# Side-chain swaps in a nanobody against an FHA domain-containing protein

The target was an FHA domain-containing protein from Chloroflexota.

Target sequence: MSNEPERNVFLIINQQITPLIKDVTSFGRLLDNDVVLQDESISRHHAEICSEDGKYILIDKNSTSGTFVNGRRIARCVLNSGDLISLATLQIMFVNNNSKIADHSALATNNLVLKSNRKGDPDGA

Starting nanobody, numbered sequentially along the chain: QVQLVESGGGLVQAGGSLRLSCAASGLTFSAEITAWFRRAPGKEREFVAAIRRYGIITYYADSVKGRFTISRDHAKNTVSLQMNSLRPEDTAVYYCAAADRIIINGYDREELYDYWGQGTRVTVSA

This is the structural model for those sequences.
């Protein structure tokens, strides 16, 4: 019996799928972050993604090198599916299939989201 | 509290094979990364292999690449290390380690892992 959660919101980091499960996901060089990046250009506590009322908000934590979305430096940004986040040399894609499903009134959810998004779908679903 | 338990160690002749297993005791455990480290007599502990949570992304030390295979069995919630073509230099205590954080790089550093097993001894005779 598999109790795997539905993975509709995730990051793609170095071609690896990283589900966003927590209300706050932190990024930085120190080990107290949820995502640890061992790179001198990454601040100790660089950025966070916060989940609030179905929205995902990227917040720069006063990083030295900055936090970028689609090439633009941000302090705070509401993320949309397909947004490209940059932390120094690291590229992270944000994917939110819940927003797309809700926007198109696909409430009779097909648990085979992978099938409808095959070219961009995470493996393991 | 989570504890990792290794099994499958033993004595084997050079050229032989062993399969190590790592399981969490108690609650079902699914770490973001699970790794094997080893400590040879008189040496510091060194990285062997690691596997990400979903079983697709793996990493290997150069010394074991092509001979060892790390794998994850999601149904049994175990991580295994298949060790083939064993050499006397592979003699060591092998430790399973895990972390619940996403490690982008530096997966070969002991300090990034929170949970450790007690180790299982592998002896490879000439």
């Amino acid at each position: 019996m598999s109790n795997e959660p539905e993975r509709n919101v995730f990051l793609i980091i170095n071609q690896q799928i990283t589900p966003l499960i927590k209300d706050v996901t932190s990024f930085g060089r120190l080990l107290d972050n949820d995502v640890v990046l061992q790179d001198e250009s990454i601040s100790r506590h660089h950025a966070e993604i916060c989940s609030e009322d179905g929205k995902y908000i990227l917040i720069d934590k006063n990083s030295t090198s900055g936090t970028f979305v689609n090439g633009r430096r941000i302090a705070r940004c509401v993320l949309n599916s397909g947004d490209l986040i940059s932390l120094a040399t690291l590229q992270i894609m944000f994917v939110n299939n819940n927003s797309k499903i809700a926007d198109h009134s696909a409430l009779a959810t097909n648990n085979l989201v992978l099938k409808s998004n095959r070219k961009g779908d995470p493996d393991g679903a | 509290q989570v504890q990792l338990v290794e099994s499958g160690g033993g004595l084997v002749q050079a050229g032989g094979s062993l399969r190590l297993s790592c399981a969490a005791s108690g609650l079902t455990f699914s770490a973001e990364i699970t790794a094997w480290f080893r400590r040879a007599p008189g040496k510091e502990r060194e990285f062997v292999a690691a596997i990400r949570r979903y079983g697709i992304i793996t990493y290997y030390a150069d010394s074991v690449k092509g001979r060892f295979t790390i794998s994850r069995d999601h149904a049994k919630n175990t991580v295994s290390l298949q060790m083939n073509s064993l050499r006397p230099e592979d003699t060591a205590v092998y430790y399973c380690a895990a972390a619940d954080r996403i490690i982008i790089n530096g997966y070969d550093r002991e300090e990034l892992y929170d949970y450790w097993g007690q180790g299982t001894r592998v002896t490879v005779s000439a």

All effects on binding were inferred from computed models of the complex and ratings of their interfaces, with nothing measured.

## Step 1: L112F

The CDR3 swap L112F ranked lower than the starting design, which remained the baseline. The leucine had rested against target L31 and Q38. With phenylalanine the nanobody could not be placed reliably, so the cause was unclear.

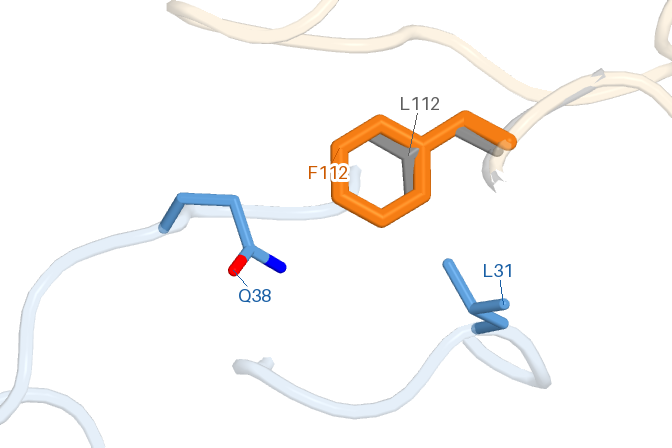
L112F beside target L31 and Q38, with the old side chain gray, the new one orange and target residues blue. Each close-up shows one of several predicted models, with close polar atoms joined by dashes; the discussion ignores those that don't recur across predictions.

## Step 2: R52P

R52P, in CDR2, ranked higher and became the baseline. The arginine had hydrogen-bonded to target Q16, whereas proline simply lay against it. The nanobody shifted, bringing its I57 against target Q15 and its I104 into a backbone hydrogen bond with target Q38. This repositioning may have outweighed the lost side-chain bond.

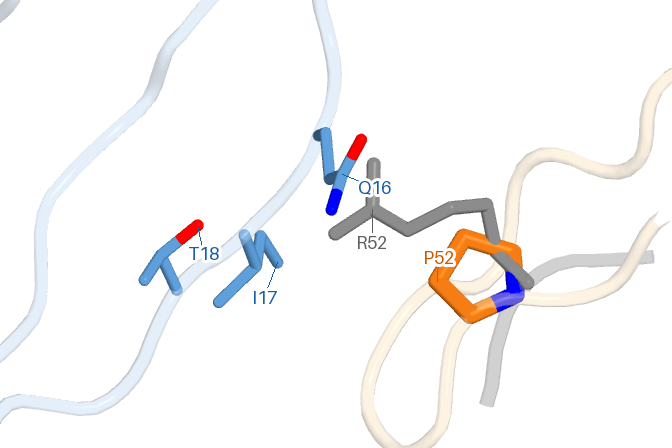
R52P with target Q16, I17 and T18.

## Step 3: I102Q

With I102Q in CDR3, the design ranked lower. Like isoleucine, glutamine touched target T18 and V35 and paired its backbone with target D34 and V36, and it added a hydrogen bond to T18. That bond may not have repaid the cost of placing a flexible, polar side chain against hydrophobic V35.

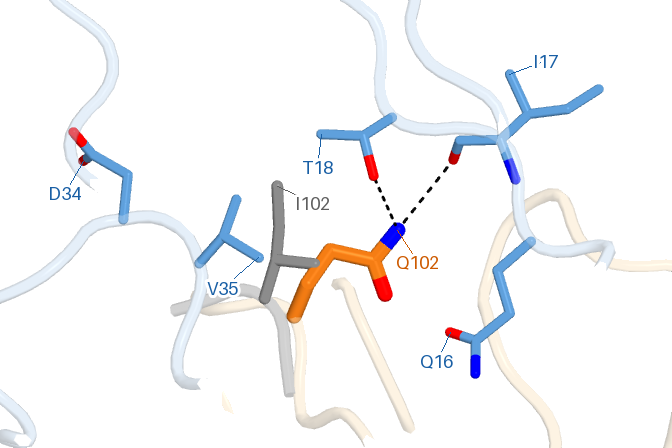
I102Q near target T18, D34 and V35.

## Step 4: I56G and R109L

Together, I56G in CDR2 and R109L in CDR3 ranked higher, and both entered the baseline. Position 56 had no consistent contact with the target before or after. At 109, a hydrogen bond to target Q38 gave way to a nonpolar side chain lying against that residue. Neither swap was tried alone, so the gain could not be assigned.

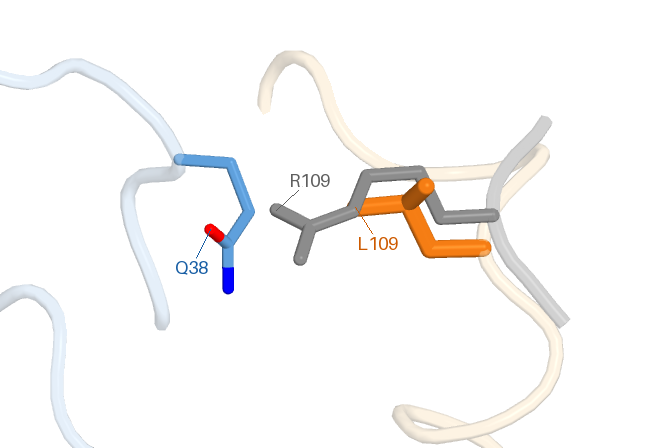
R109L beside target Q38.

## Step 5: P52H and I104W

Combining P52H in CDR2 with I104W in CDR3 ranked far lower than the baseline. The proline had touched target Q16, while the isoleucine had nestled against target I13 and L37 and paired its backbone with V36 and Q38. No dependable model of the complex emerged. Tryptophan may have been too bulky for that pairing, but histidine could also have been responsible.

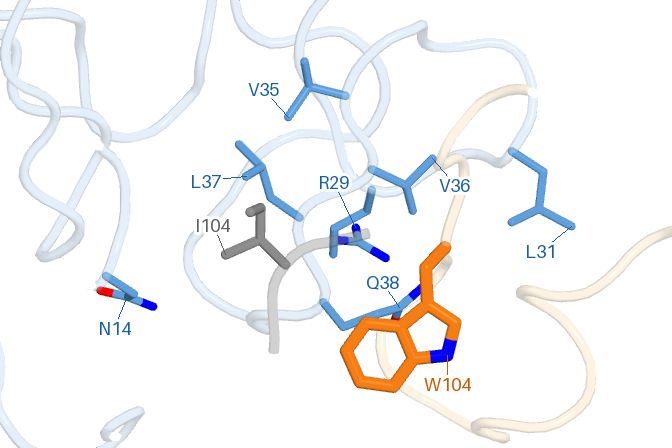
I104W, with the variant laid onto the earlier design's pose, near target V35, V36, L37 and Q38.

## Step 6: I102L

The CDR3 swap I102L ranked lower. Leucine kept the contacts with target T18 and V35 and the backbone bonds to D34 and V36, though binder L109 lost touch with target Q38. Leucine lacks isoleucine's branch at the β-carbon, which favors an extended backbone, so it may have supported this strand-like stretch less well.

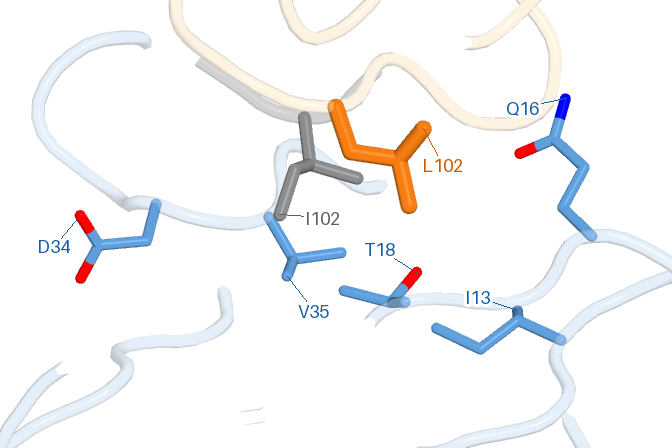
I102L among target I13, T18, D34 and V35.

## Step 7: R101T and L112M

A design carrying R101T and L112M, both in CDR3, ranked far lower. The arginine had hydrogen-bonded to the backbone of target L31 and lain across L31 and V36, and the leucine had met target L31 and Q38. Both swaps thus altered residues covering L31, but the variant's placement was too uncertain to show what replaced those contacts.

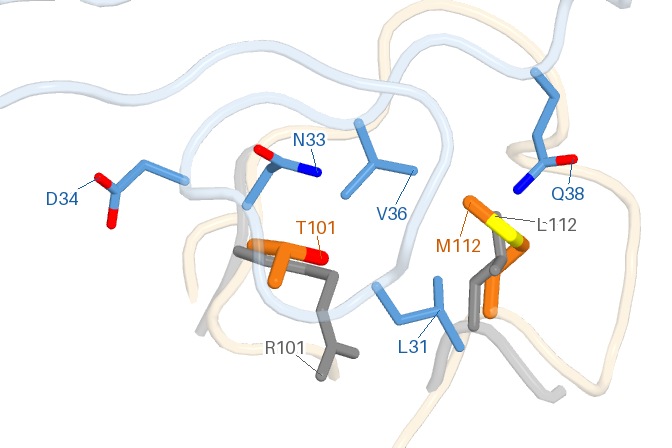
R101T and L112M around target L31, V36 and Q38.

## Step 8: I57N

I57N, in CDR2, ranked lower. Isoleucine had only grazed target Q15, while asparagine made fuller contact and hydrogen-bonded to the backbone of target N14. CDR3 contacts changed too: binder I104 gained contact with target V35 but lost its backbone bond to Q38, and binder N105 traded its bond to target N14 for one to the Q38 backbone. These exchanges may have cost more than they supplied.

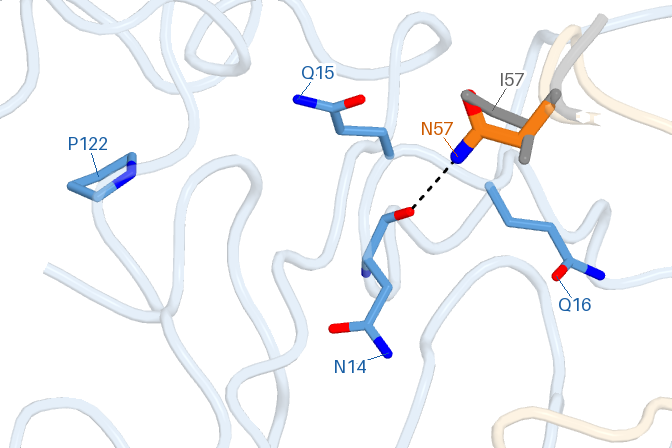
I57N near target N14, Q15 and Q16.

## Step 9: R101T

On its own, R101T in CDR3 ranked far lower, and the complex again could not be modelled with confidence. This swap was therefore sufficient for a drop like that of step 7. Threonine was probably too short to span target L31 and V36 and reach the L31 backbone.

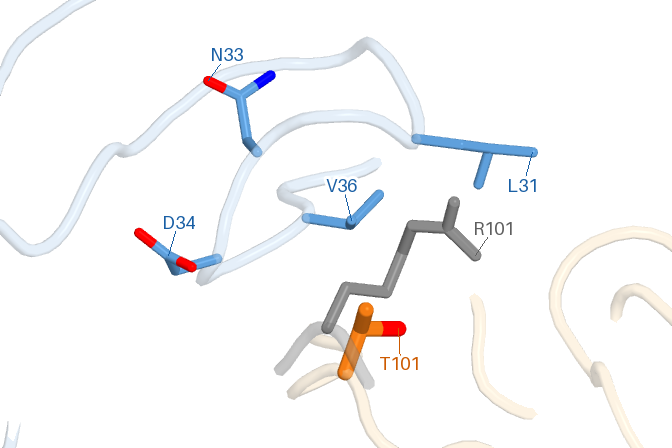
R101T with target L31, N33, D34 and V36.

## Step 10: Y54V and R101Y

Pairing Y54V in CDR2 with R101Y in CDR3 ranked far lower. In the baseline, binder Y54 had leaned on target P5 and P19, and binder R101 had held target L31 and V36. The variant gave no trustworthy arrangement. Losing the arginine was a plausible cause given step 9, though the smaller residue at 54 may have contributed.

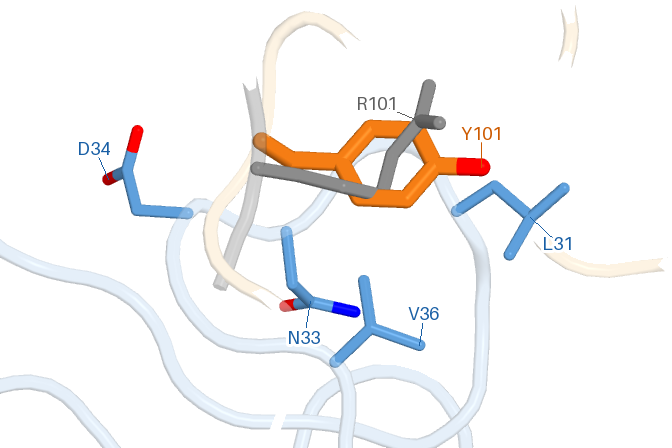
R101Y beside target L31, N33, D34 and V36.

## Step 11: L112F

Repeated on the current baseline, L112F again ranked lower. This time the ring could be placed, keeping leucine's contacts with target L31 and Q38 and adding V36, while binder N105 lost its hydrogen bond to target N14. The extra bulk may have disturbed the rest of CDR3.

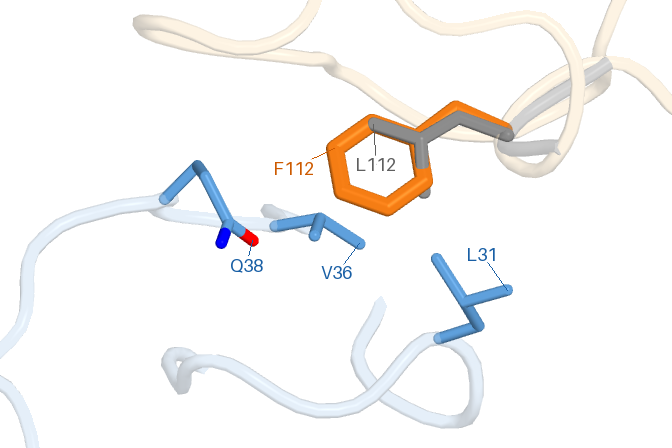
L112F, with the old binder laid onto the new pose, beside target L31, V36 and Q38.

## Step 12: I102L and I103Y

The adjacent CDR3 swaps I102L and I103Y ranked far lower. Position 102 kept its backbone bonds but lost contact with target T18 and V35. Tyrosine at 103 settled against target V36, where isoleucine had only brushed Q16 and V36. The nanobody moved, its I104 and L109 lost their links to target Q38, and its N105 switched from target N14 to the Q38 backbone. Since I102L alone had cost less, the tyrosine probably added to the damage.

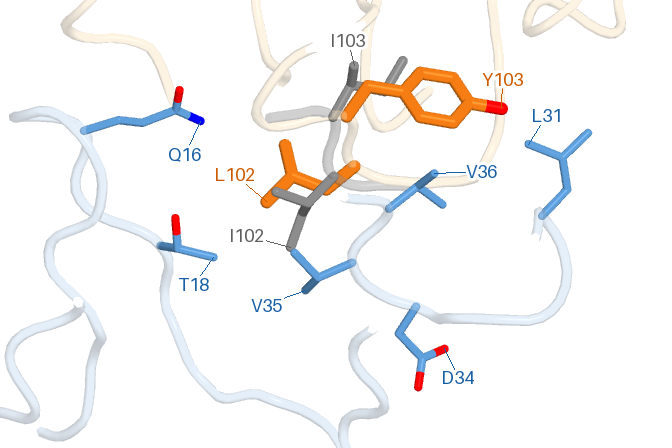
I102L and I103Y near target Q16, T18, V35 and V36.

## Step 13: I57N and R101Y

With I57N in CDR2 and R101Y in CDR3, the design ranked far lower. The asparagine hydrogen-bonded to the backbone of target Q15. Tyrosine covered target L31, D34 and V36 but lacked arginine's bond to the L31 backbone, and binder L109 parted from target Q38. This suggested that covering the patch was not enough, although I57N had also been unfavorable alone.

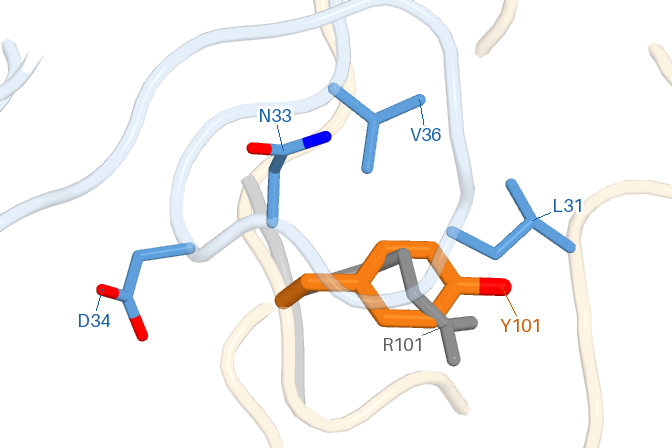
R101Y with target L31, N33, D34 and V36.

## Step 14: L112G

L112G, in CDR3, ranked about level with the baseline and was not kept. Glycine retained only a faint contact with target L31 and none with Q38. Binder I104 and L109 also lost their links to target Q38, and binder N105 its bond to target N14. The contacts did not explain why these losses were tolerated.

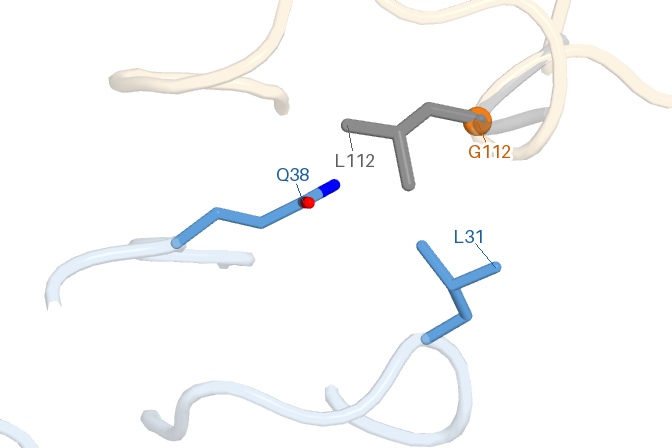
L112G beside target L31 and Q38.

## Step 15: I102V

The CDR3 swap I102V ranked higher and became the baseline. Valine gave up the contact with target T18 but kept V35 and the backbone bonds to D34 and V36, while binder Y54 gained contact with target I17. A preference for a compact, β-branched side chain would fit both this gain and the losses with glutamine and leucine.

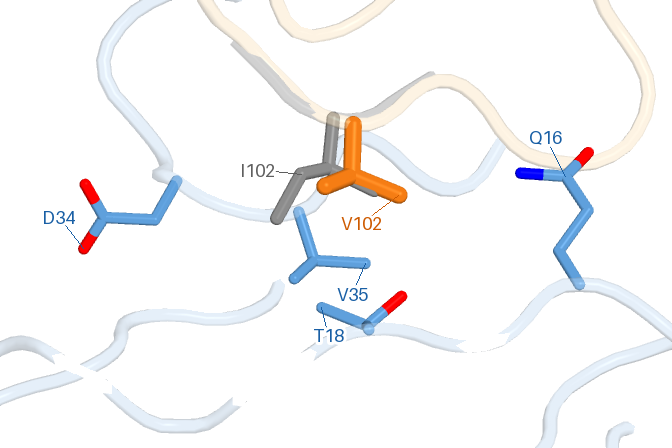
I102V with target Q16, T18, D34 and V35.

## R52P, I56G, I102V and R109L together

The best design carried these four swaps and ranked far higher than the start, with moderate confidence in its predicted interface.

Final sequence: QVQLVESGGGLVQAGGSLRLSCAASGLTFSAEITAWFRRAPGKEREFVAAIPRYGGITYYADSVKGRFTISRDHAKNTVSLQMNSLRPEDTAVYYCAAADRVIINGYDLEELYDYWGQGTRVTVSA

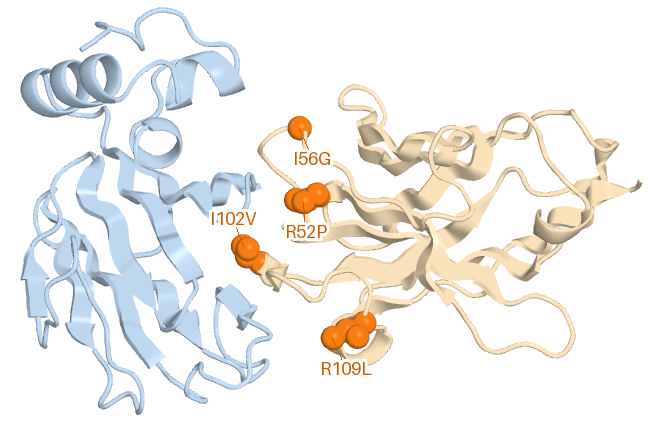
The whole final complex, with the target pale blue, the binder pale orange and side chains that differ from the start as orange spheres.

## What the predictions favored

The predictions favored a CDR3 that ran like a strand along target D34 to Q38, held by backbone hydrogen bonds from binder positions 102 and 104. Small, nonpolar, β-branched valine did best at 102, and isoleucine at 104 met hydrophobic target I13, L37 and L90. At binder 101, arginine supplied both the length to cover target L31 and V36 and a hydrogen bond to the L31 backbone. Binder N105, never varied, bonded to target N14, and leucines at binder 109 and 112 lay against target Q38, although the side chain at 112 appeared dispensable.

In CDR2, proline was preferred to arginine at 52. It joined binder I57 and Y59 around target Q16, with binder Y54 against target I17 and P19.

The predictions argued most strongly against replacing binder R101, since every design without it ranked far lower. They also disfavored glutamine or leucine at 102, phenylalanine at 112 and asparagine at 57. Large aromatics at 103 or 104 looked risky, though they were tested only alongside other swaps.